This is a computational design run against a putative zinc-binding protein from Bacteria.

Target sequence: MNVHSKSLPLIYSCSGCSSAAQMANYIAIQLDRRGDAEMSCIAGVGGNVKSLVRIAISGRPIIAIDGCSLQCVRSCLAKHYVTPTKHILGFVE

Starting binder, a nanobody numbered sequentially from its first residue: QVQLQESGGGLVQAGGSLRLSCAASGNTIYLLLMGWYRQAPGKEREFVAAIIEPGMTEYADSVKGRFTISRDNAKNTVYLQMNSLKPEDTAVYYCASLLGEYWGQGTQVTVSS

Structures and outcomes alike were computed, not measured: each effect came from comparing modelled interfaces, and whether any of these designs really binds is unknown.

## Round 1: positions 29, 32 and 51

Should leucine in place of Ile29, isoleucine in place of Leu32 and phenylalanine in place of Ile51 be adopted together, the target was predicted to be held more weakly. The template stayed as it was.

In the starting design, Ile29 and Leu32 sat in CDR1, the first binding loop. Ile29 lay against the target's Leu31 and Asp36, and Leu32 against its Arg34. Ile51, in CDR2, only grazed the target's Met23. The model gave no reliable placement for the three new side chains, so the contacts don't explain the loss, and the mutations can't be judged separately.

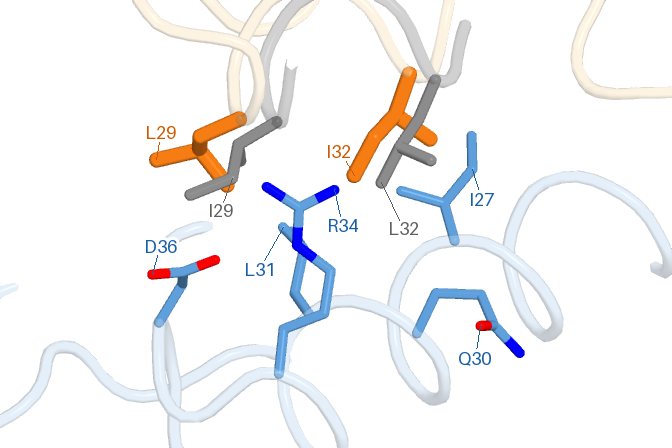
Leucine in place of Ile29 and isoleucine in place of Leu32, with the old side chains in gray, the new ones in orange and the target's Ile27, Gln30, Leu31, Arg34 and Asp36 in blue. The close-ups each come from a single predicted structure, whose polar contacts are dashed; a bond that most other predictions lack is treated as absent in the text.

## Round 2: position 57

Consider valine in place of Thr57. Relative to the template, the binder's predicted affinity for the target was neither raised nor lowered, and the mutation was not carried forward.

Thr57, in CDR2, made only slight contact with the target's Met23, and Val57 did the same. The model also lost the contact between the binder's Leu32 and the target's Arg34, without a visible cost. Threonine and valine are close in size, which probably explains why so little changed at a spot that touches the target so lightly.

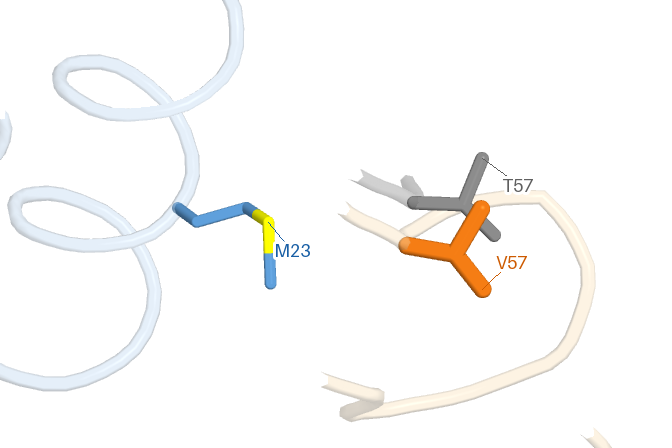
Valine in place of Thr57, shown with the target's Met23.

## Round 3: position 99

Here the binder carried isoleucine in place of Leu99, a version predicted to underperform the template in binding the target. Leu99 was kept.

Leu99 sits in CDR3, where it rested on the target's Ile27, a helix residue. Isoleucine is just as greasy and has the same number of atoms, so lost hydrophobicity is an unlikely cause. The different branching may have suited the site less well, but the new side chain had no dependable pose to confirm it.

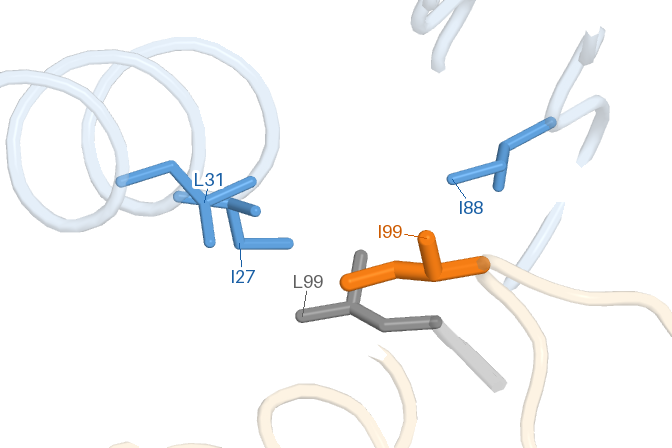
Isoleucine in place of Leu99, shown with the target's Ile27, Leu31 and Ile88.

## Round 4: positions 56, 58 and 101

The variant with isoleucine in place of Met56, phenylalanine in place of Glu58 and leucine in place of Glu101 was thought to leave the binder less able to hold the target. None of the three was carried forward.

Met56 and Glu58 belong to CDR2, Glu101 to CDR3. Met56 had covered the target's Met23 and Tyr26. Glu58 had hydrogen-bonded to Ser19 and touched Phe91, while Glu101 had formed a salt bridge with Lys86. Leucine carries no charge, so it could not have kept that salt bridge, which may be part of the loss. With three changes at once and no trustworthy new pose, the share of each is unknown.

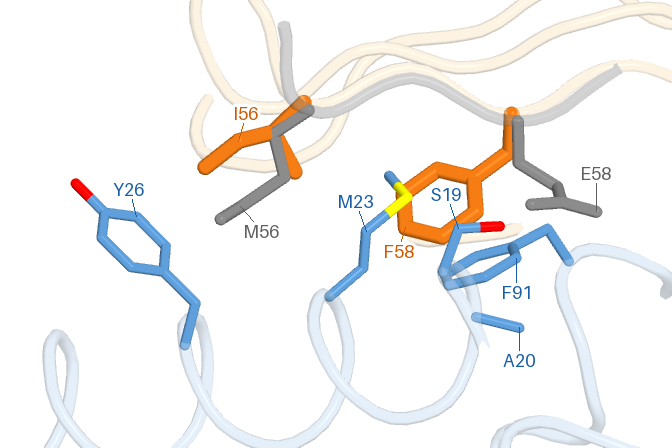
Phenylalanine in place of Glu58 and isoleucine in place of Met56, laid onto the earlier design's pose, with the target's Ser19, Ala20, Met23, Tyr26 and Phe91.

## Round 5: positions 29, 32 and 52

Predicted binding to the target was impaired under leucine in place of Ile29, aspartate in place of Leu32 and tryptophan in place of Ile52. The template was unchanged.

The CDR1 residues Ile29 and Leu32 still had their original contacts with Leu31, Asp36 and Arg34. Ile52, in CDR2, lay across the target's Met23, Tyr26 and Ile27. An aspartate near Arg34 might look attractive on charge alone, but any such benefit did not rescue the combination. Tryptophan is much bulkier than isoleucine and may have been hard to accommodate, though the model settled on no clear pose and the three effects remain tangled.

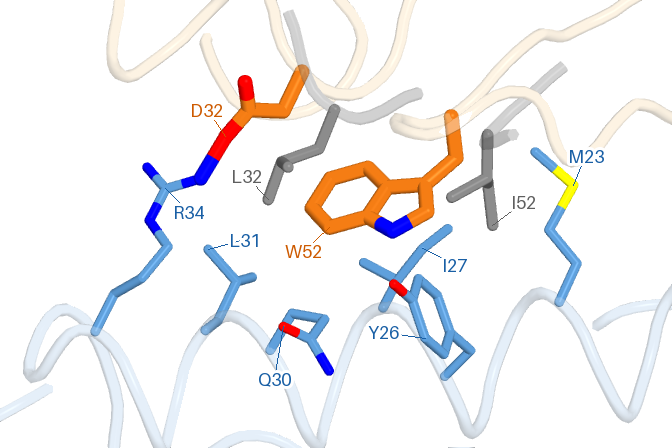
Tryptophan in place of Ile52 and aspartate in place of Leu32, shown with the target's Met23, Tyr26, Ile27, Gln30, Leu31 and Arg34.

## Round 6: position 33

As far as binding the target goes, threonine in place of Leu33 was predicted to be detrimental. Leu33 stayed.

This CDR1 leucine bridged two greasy target residues, Ile27 on a helix and Phe91 in a loop. Threonine is smaller and more polar, so it likely offered those neighbors less hydrophobic contact. Its position in the complex was not modelled with confidence.

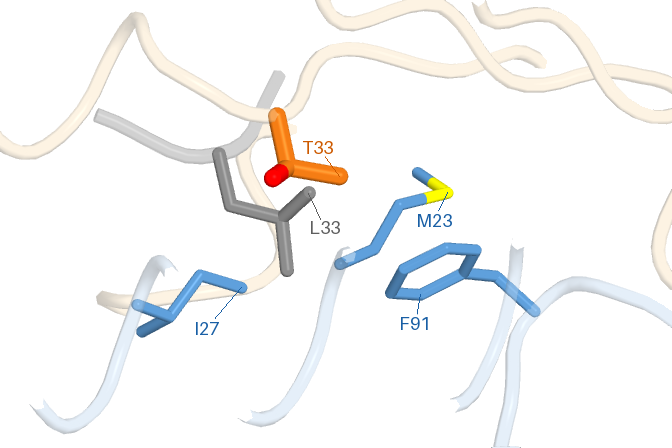
Threonine in place of Leu33, shown with the target's Met23, Ile27 and Phe91.

## Round 7: positions 28, 29 and 52

Should serine in place of Thr28, serine in place of Ile29 and valine in place of Ile52 be adopted, the target was predicted to be held more tightly. All three mutations entered the template.

Residue 28, in CDR1, brushed the target's Arg34 before and after. At position 29, the isoleucine's contacts with Leu31 and Asp36 gave way to a hydrogen bond between Ser29 and Asp36. In CDR2, Val52 kept the contacts with Tyr26 and Ile27 but gave up Met23. A polar serine plausibly suits the charged Asp36 better than isoleucine did, but the gain belongs to the trio, not to any one member.

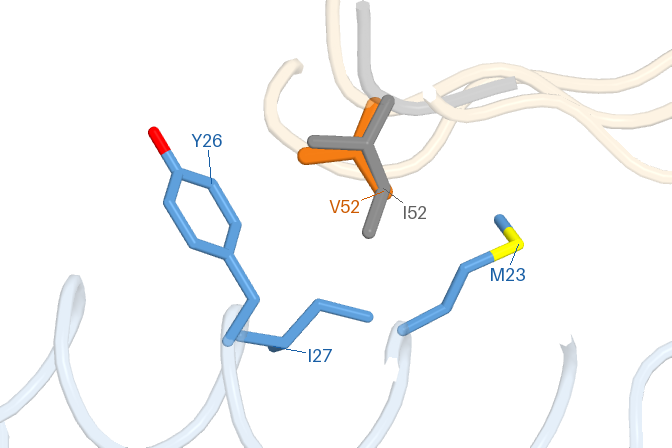
Valine in place of Ile52, shown with the target's Met23, Tyr26 and Ile27.

## Round 8: position 58

Consider asparagine in place of Glu58. Relative to the template, the binder's predicted affinity for the target was raised by a large margin, and Asn58 was carried forward.

In CDR2, Glu58 had hydrogen-bonded to the target's Ser19. The side chain of Asn58 instead bonded to the backbone of Phe91. Nearby, the backbone of the binder's Asp61 gained a hydrogen bond to Glu93, although the two acidic residues also came close, and Leu98 settled against Phe91. Asparagine is neutral and well suited to pairing with backbone groups, so the new bond probably contributed, alongside the contacts that formed around it.

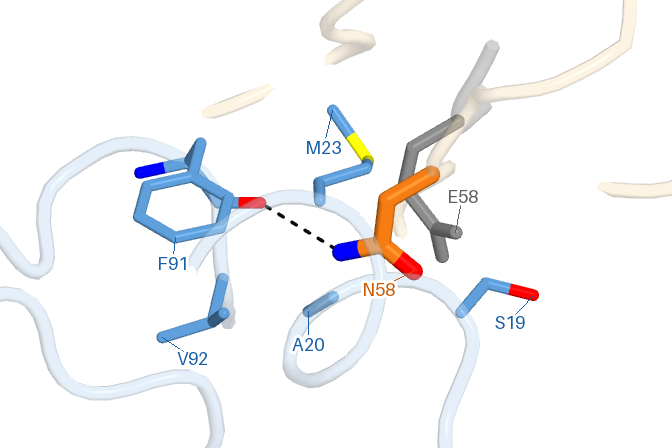
Asparagine in place of Glu58, shown with the target's Ser19, Ala20, Met23, Phe91 and Val92.

## Round 9: position 98

Here the binder carried arginine in place of Leu98, and it was predicted to underperform the template in binding the target. Leu98 was retained.

Leu98, in CDR3, had rested on the target's Phe91. Arg98 made only faint contact with Lys86, Ile88 and Glu93. Elsewhere, the backbone of Ser28 gained a hydrogen bond to Arg34 and Leu32 reached Gln30, but Ala60 and Asp61 lost their contacts with Glu93. Swapping a greasy side chain for a charged one likely cost the hydrophobic contact with Phe91.

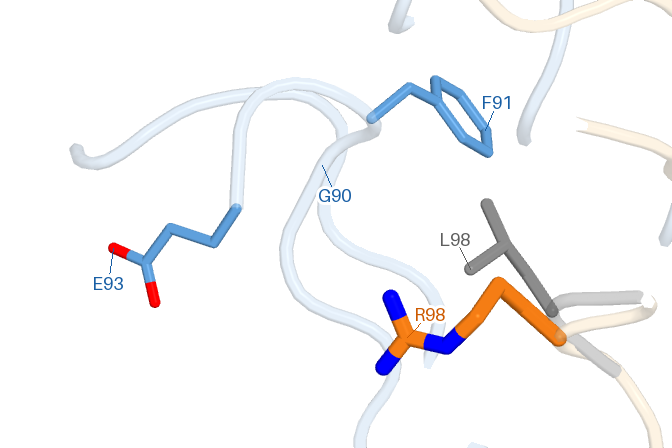
Arginine in place of Leu98, shown with the target's Gly90, Phe91 and Glu93.

## Round 10: position 33

The variant with valine in place of Leu33 was thought to leave the binder far less able to hold the target. It was not adopted.

Leu33 had touched both Ile27 and Phe91; Val33 kept only Ile27. Leu32 and Leu99 picked up contacts with Ile27 and Leu31, but Ser29 lost its hydrogen bond to Asp36, and Ala60 and Asp61 let go of Glu93. Valine is hydrophobic but shorter than leucine, which may be why Phe91 was left uncovered.

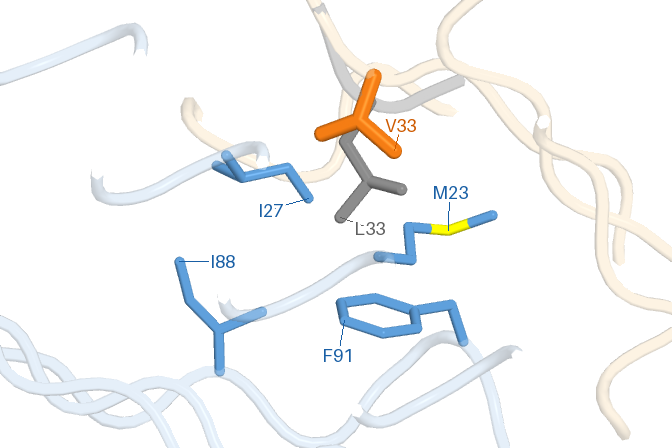
Valine in place of Leu33, shown with the target's Met23, Ile27, Ile88 and Phe91.

## Round 11: position 99

Predicted binding to the target was impaired under asparagine in place of Leu99. The leucine remained in the template.

In CDR3, Leu99 lay against Ile27 while its backbone hydrogen-bonded to Lys86. Asn99 kept the backbone bond but lost the contact with Ile27, and Glu101 now rested on Lys86. A polar side chain is a poor partner for isoleucine, which likely accounts for the drop.

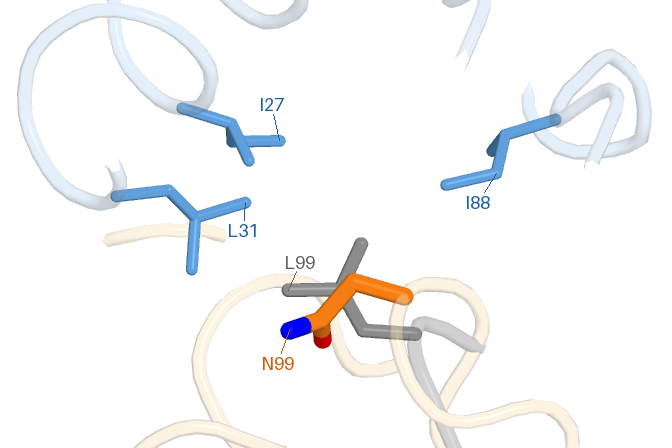
Asparagine in place of Leu99, shown with the target's Ile27, Leu31 and Ile88.

## Round 12: position 54

As far as binding the target goes, leucine in place of Pro54 was predicted to be beneficial. Leu54 joined the template.

Pro54, in CDR2, had no steady contact with the target. Leu54 lay against Tyr26. Around it, Glu53 exchanged its contact with Tyr26 for a salt bridge with Arg34, Asn58 reached Met23, and Leu32 reached Gln30. The larger hydrophobic side chain probably helped by covering part of the tyrosine.

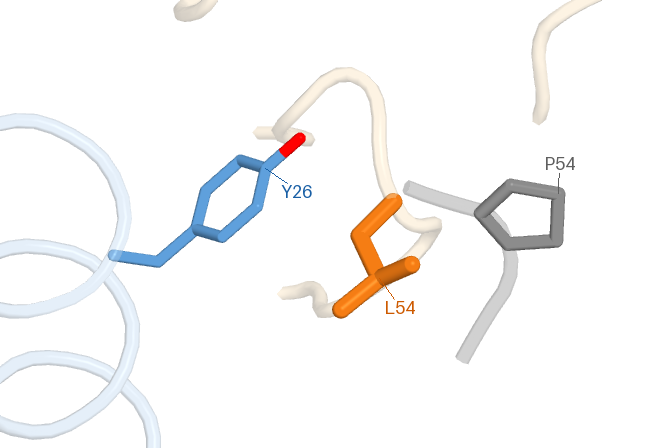
Leucine in place of Pro54, with the old binder laid onto the new pose, shown with the target's Tyr26.

## Round 13: position 52

Should methionine in place of Val52 be adopted, the target was predicted to be held far more weakly. Val52 was kept.

By this point Val52 touched Met23, Tyr26 and Ile27. Methionine is also hydrophobic, but longer and more flexible, and may have fitted less well among them. No firm pose emerged to test that idea.

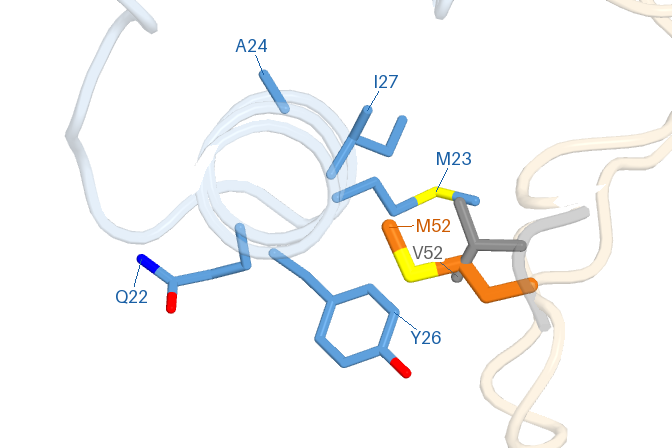
Methionine in place of Val52, shown with the target's Gln22, Met23, Ala24, Tyr26 and Ile27.

## Round 14: positions 29, 32 and 98

Consider glycine in place of Ser29, serine in place of Leu32 and isoleucine in place of Leu98. Relative to the template, the binder's predicted affinity for the target was lowered by a large margin, and all three were dropped.

Ser29 had hydrogen-bonded to Asp36, Leu32 had covered Gln30, Leu31 and Arg34, and Leu98 had lain on Gly90 and Phe91. Glycine has no side chain with which to keep the Asp36 bond, a likely part of the loss. The new arrangement was not modelled reliably, so the blame can't be divided.

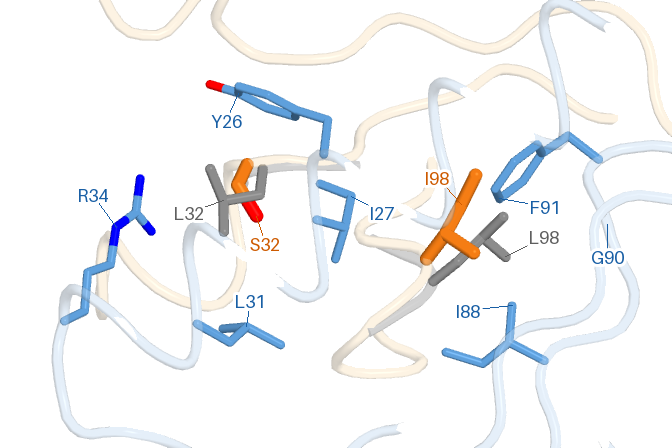
Serine in place of Leu32 and isoleucine in place of Leu98, shown with the target's Tyr26, Ile27, Leu31, Arg34, Ile88, Gly90 and Phe91.

## Round 15: position 34

Here the binder carried leucine in place of Met34, and it was predicted to match the template in binding the target. The template kept its methionine.

Residue 34, in CDR1, had no steady contact with the target in either version. One hydrophobic side chain replaced another away from the interface, which fits the flat result.

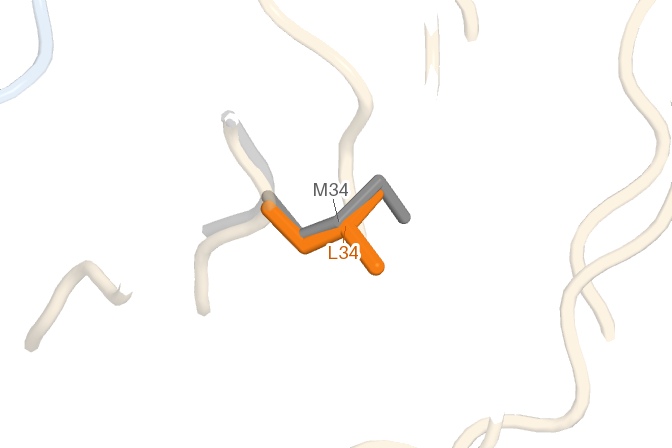
Leucine in place of Met34, with no target residue close enough to be drawn.

## Round 16: positions 33, 98 and 99

The variant with threonine in place of Leu33, isoleucine in place of Leu98 and phenylalanine in place of Leu99 was thought to leave the binder far less able to hold the target. None was carried forward.

Together these leucines had covered Ile27, Gly90 and Phe91, and the backbone of Leu99 had bonded to Lys86. Threonine's smaller, more polar side chain likely contributed to the loss, as it had been unfavorable alone at position 33. What the other two added is unclear, since the new side chains had no reliable pose.

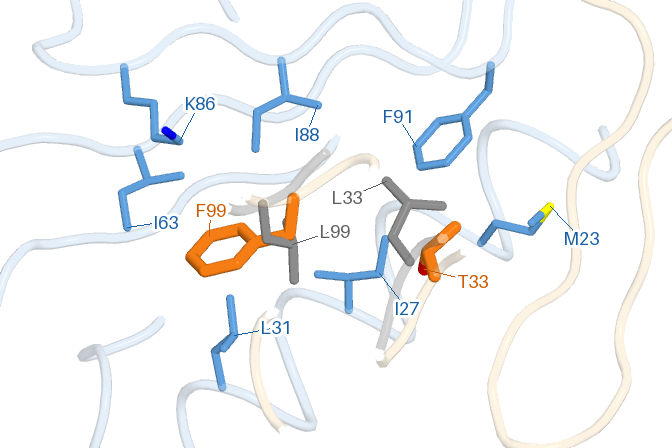
Phenylalanine in place of Leu99 and threonine in place of Leu33, shown with the target's Met23, Ile27, Leu31, Ile63, Lys86, Ile88 and Phe91.

## The final design

The overall best was the template from round 12, carrying Ser28, Ser29, Val52, Leu54 and Asn58. It was predicted to bind far better than the starting design, with moderate confidence in its interface.

Final binder sequence: QVQLQESGGGLVQAGGSLRLSCAASGNSSYLLLMGWYRQAPGKEREFVAAIVELGMTNYADSVKGRFTISRDNAKNTVYLQMNSLKPEDTAVYYCASLLGEYWGQGTQVTVSS

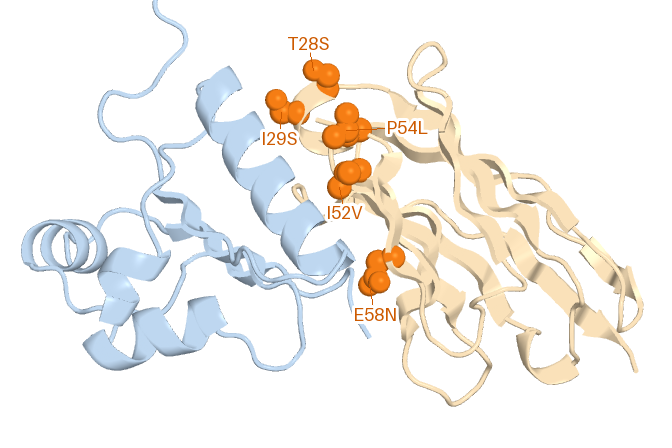
The whole final complex, with the target in pale blue, the binder in pale orange and the side chains that differ from the start as orange spheres.

## What this target wants from a binder

The predictions favor a greasy core with selective polar contacts around it. Leucine is the preferred choice at 33, facing Ile27 and Phe91, and at 99, facing Ile27; every replacement tried at either position accompanied a loss. Leucine also suits 98, against Phe91: arginine did worse alone, while isoleucine was tried only in losing combinations.

In CDR2, a compact valine at 52 is favored over methionine, and leucine at 54 gives useful cover for Tyr26. Asparagine at 58, bonding to the backbone of Phe91, brought the clearest single gain.

At the edge, serine at 29 can bond to Asp36, though its benefit was never isolated. Leu32 and Met56 are best kept for now, since their replacements appeared only in losing groups. The same doubt applies to Glu101 near Lys86. Positions 34 and 57 seem tolerant of the similar-sized swaps tried.

What the predictions advise against is shortening or adding polarity at 33, placing a polar side chain at 99 or a charged one at 98, and assuming that one hydrophobic residue can stand in for another.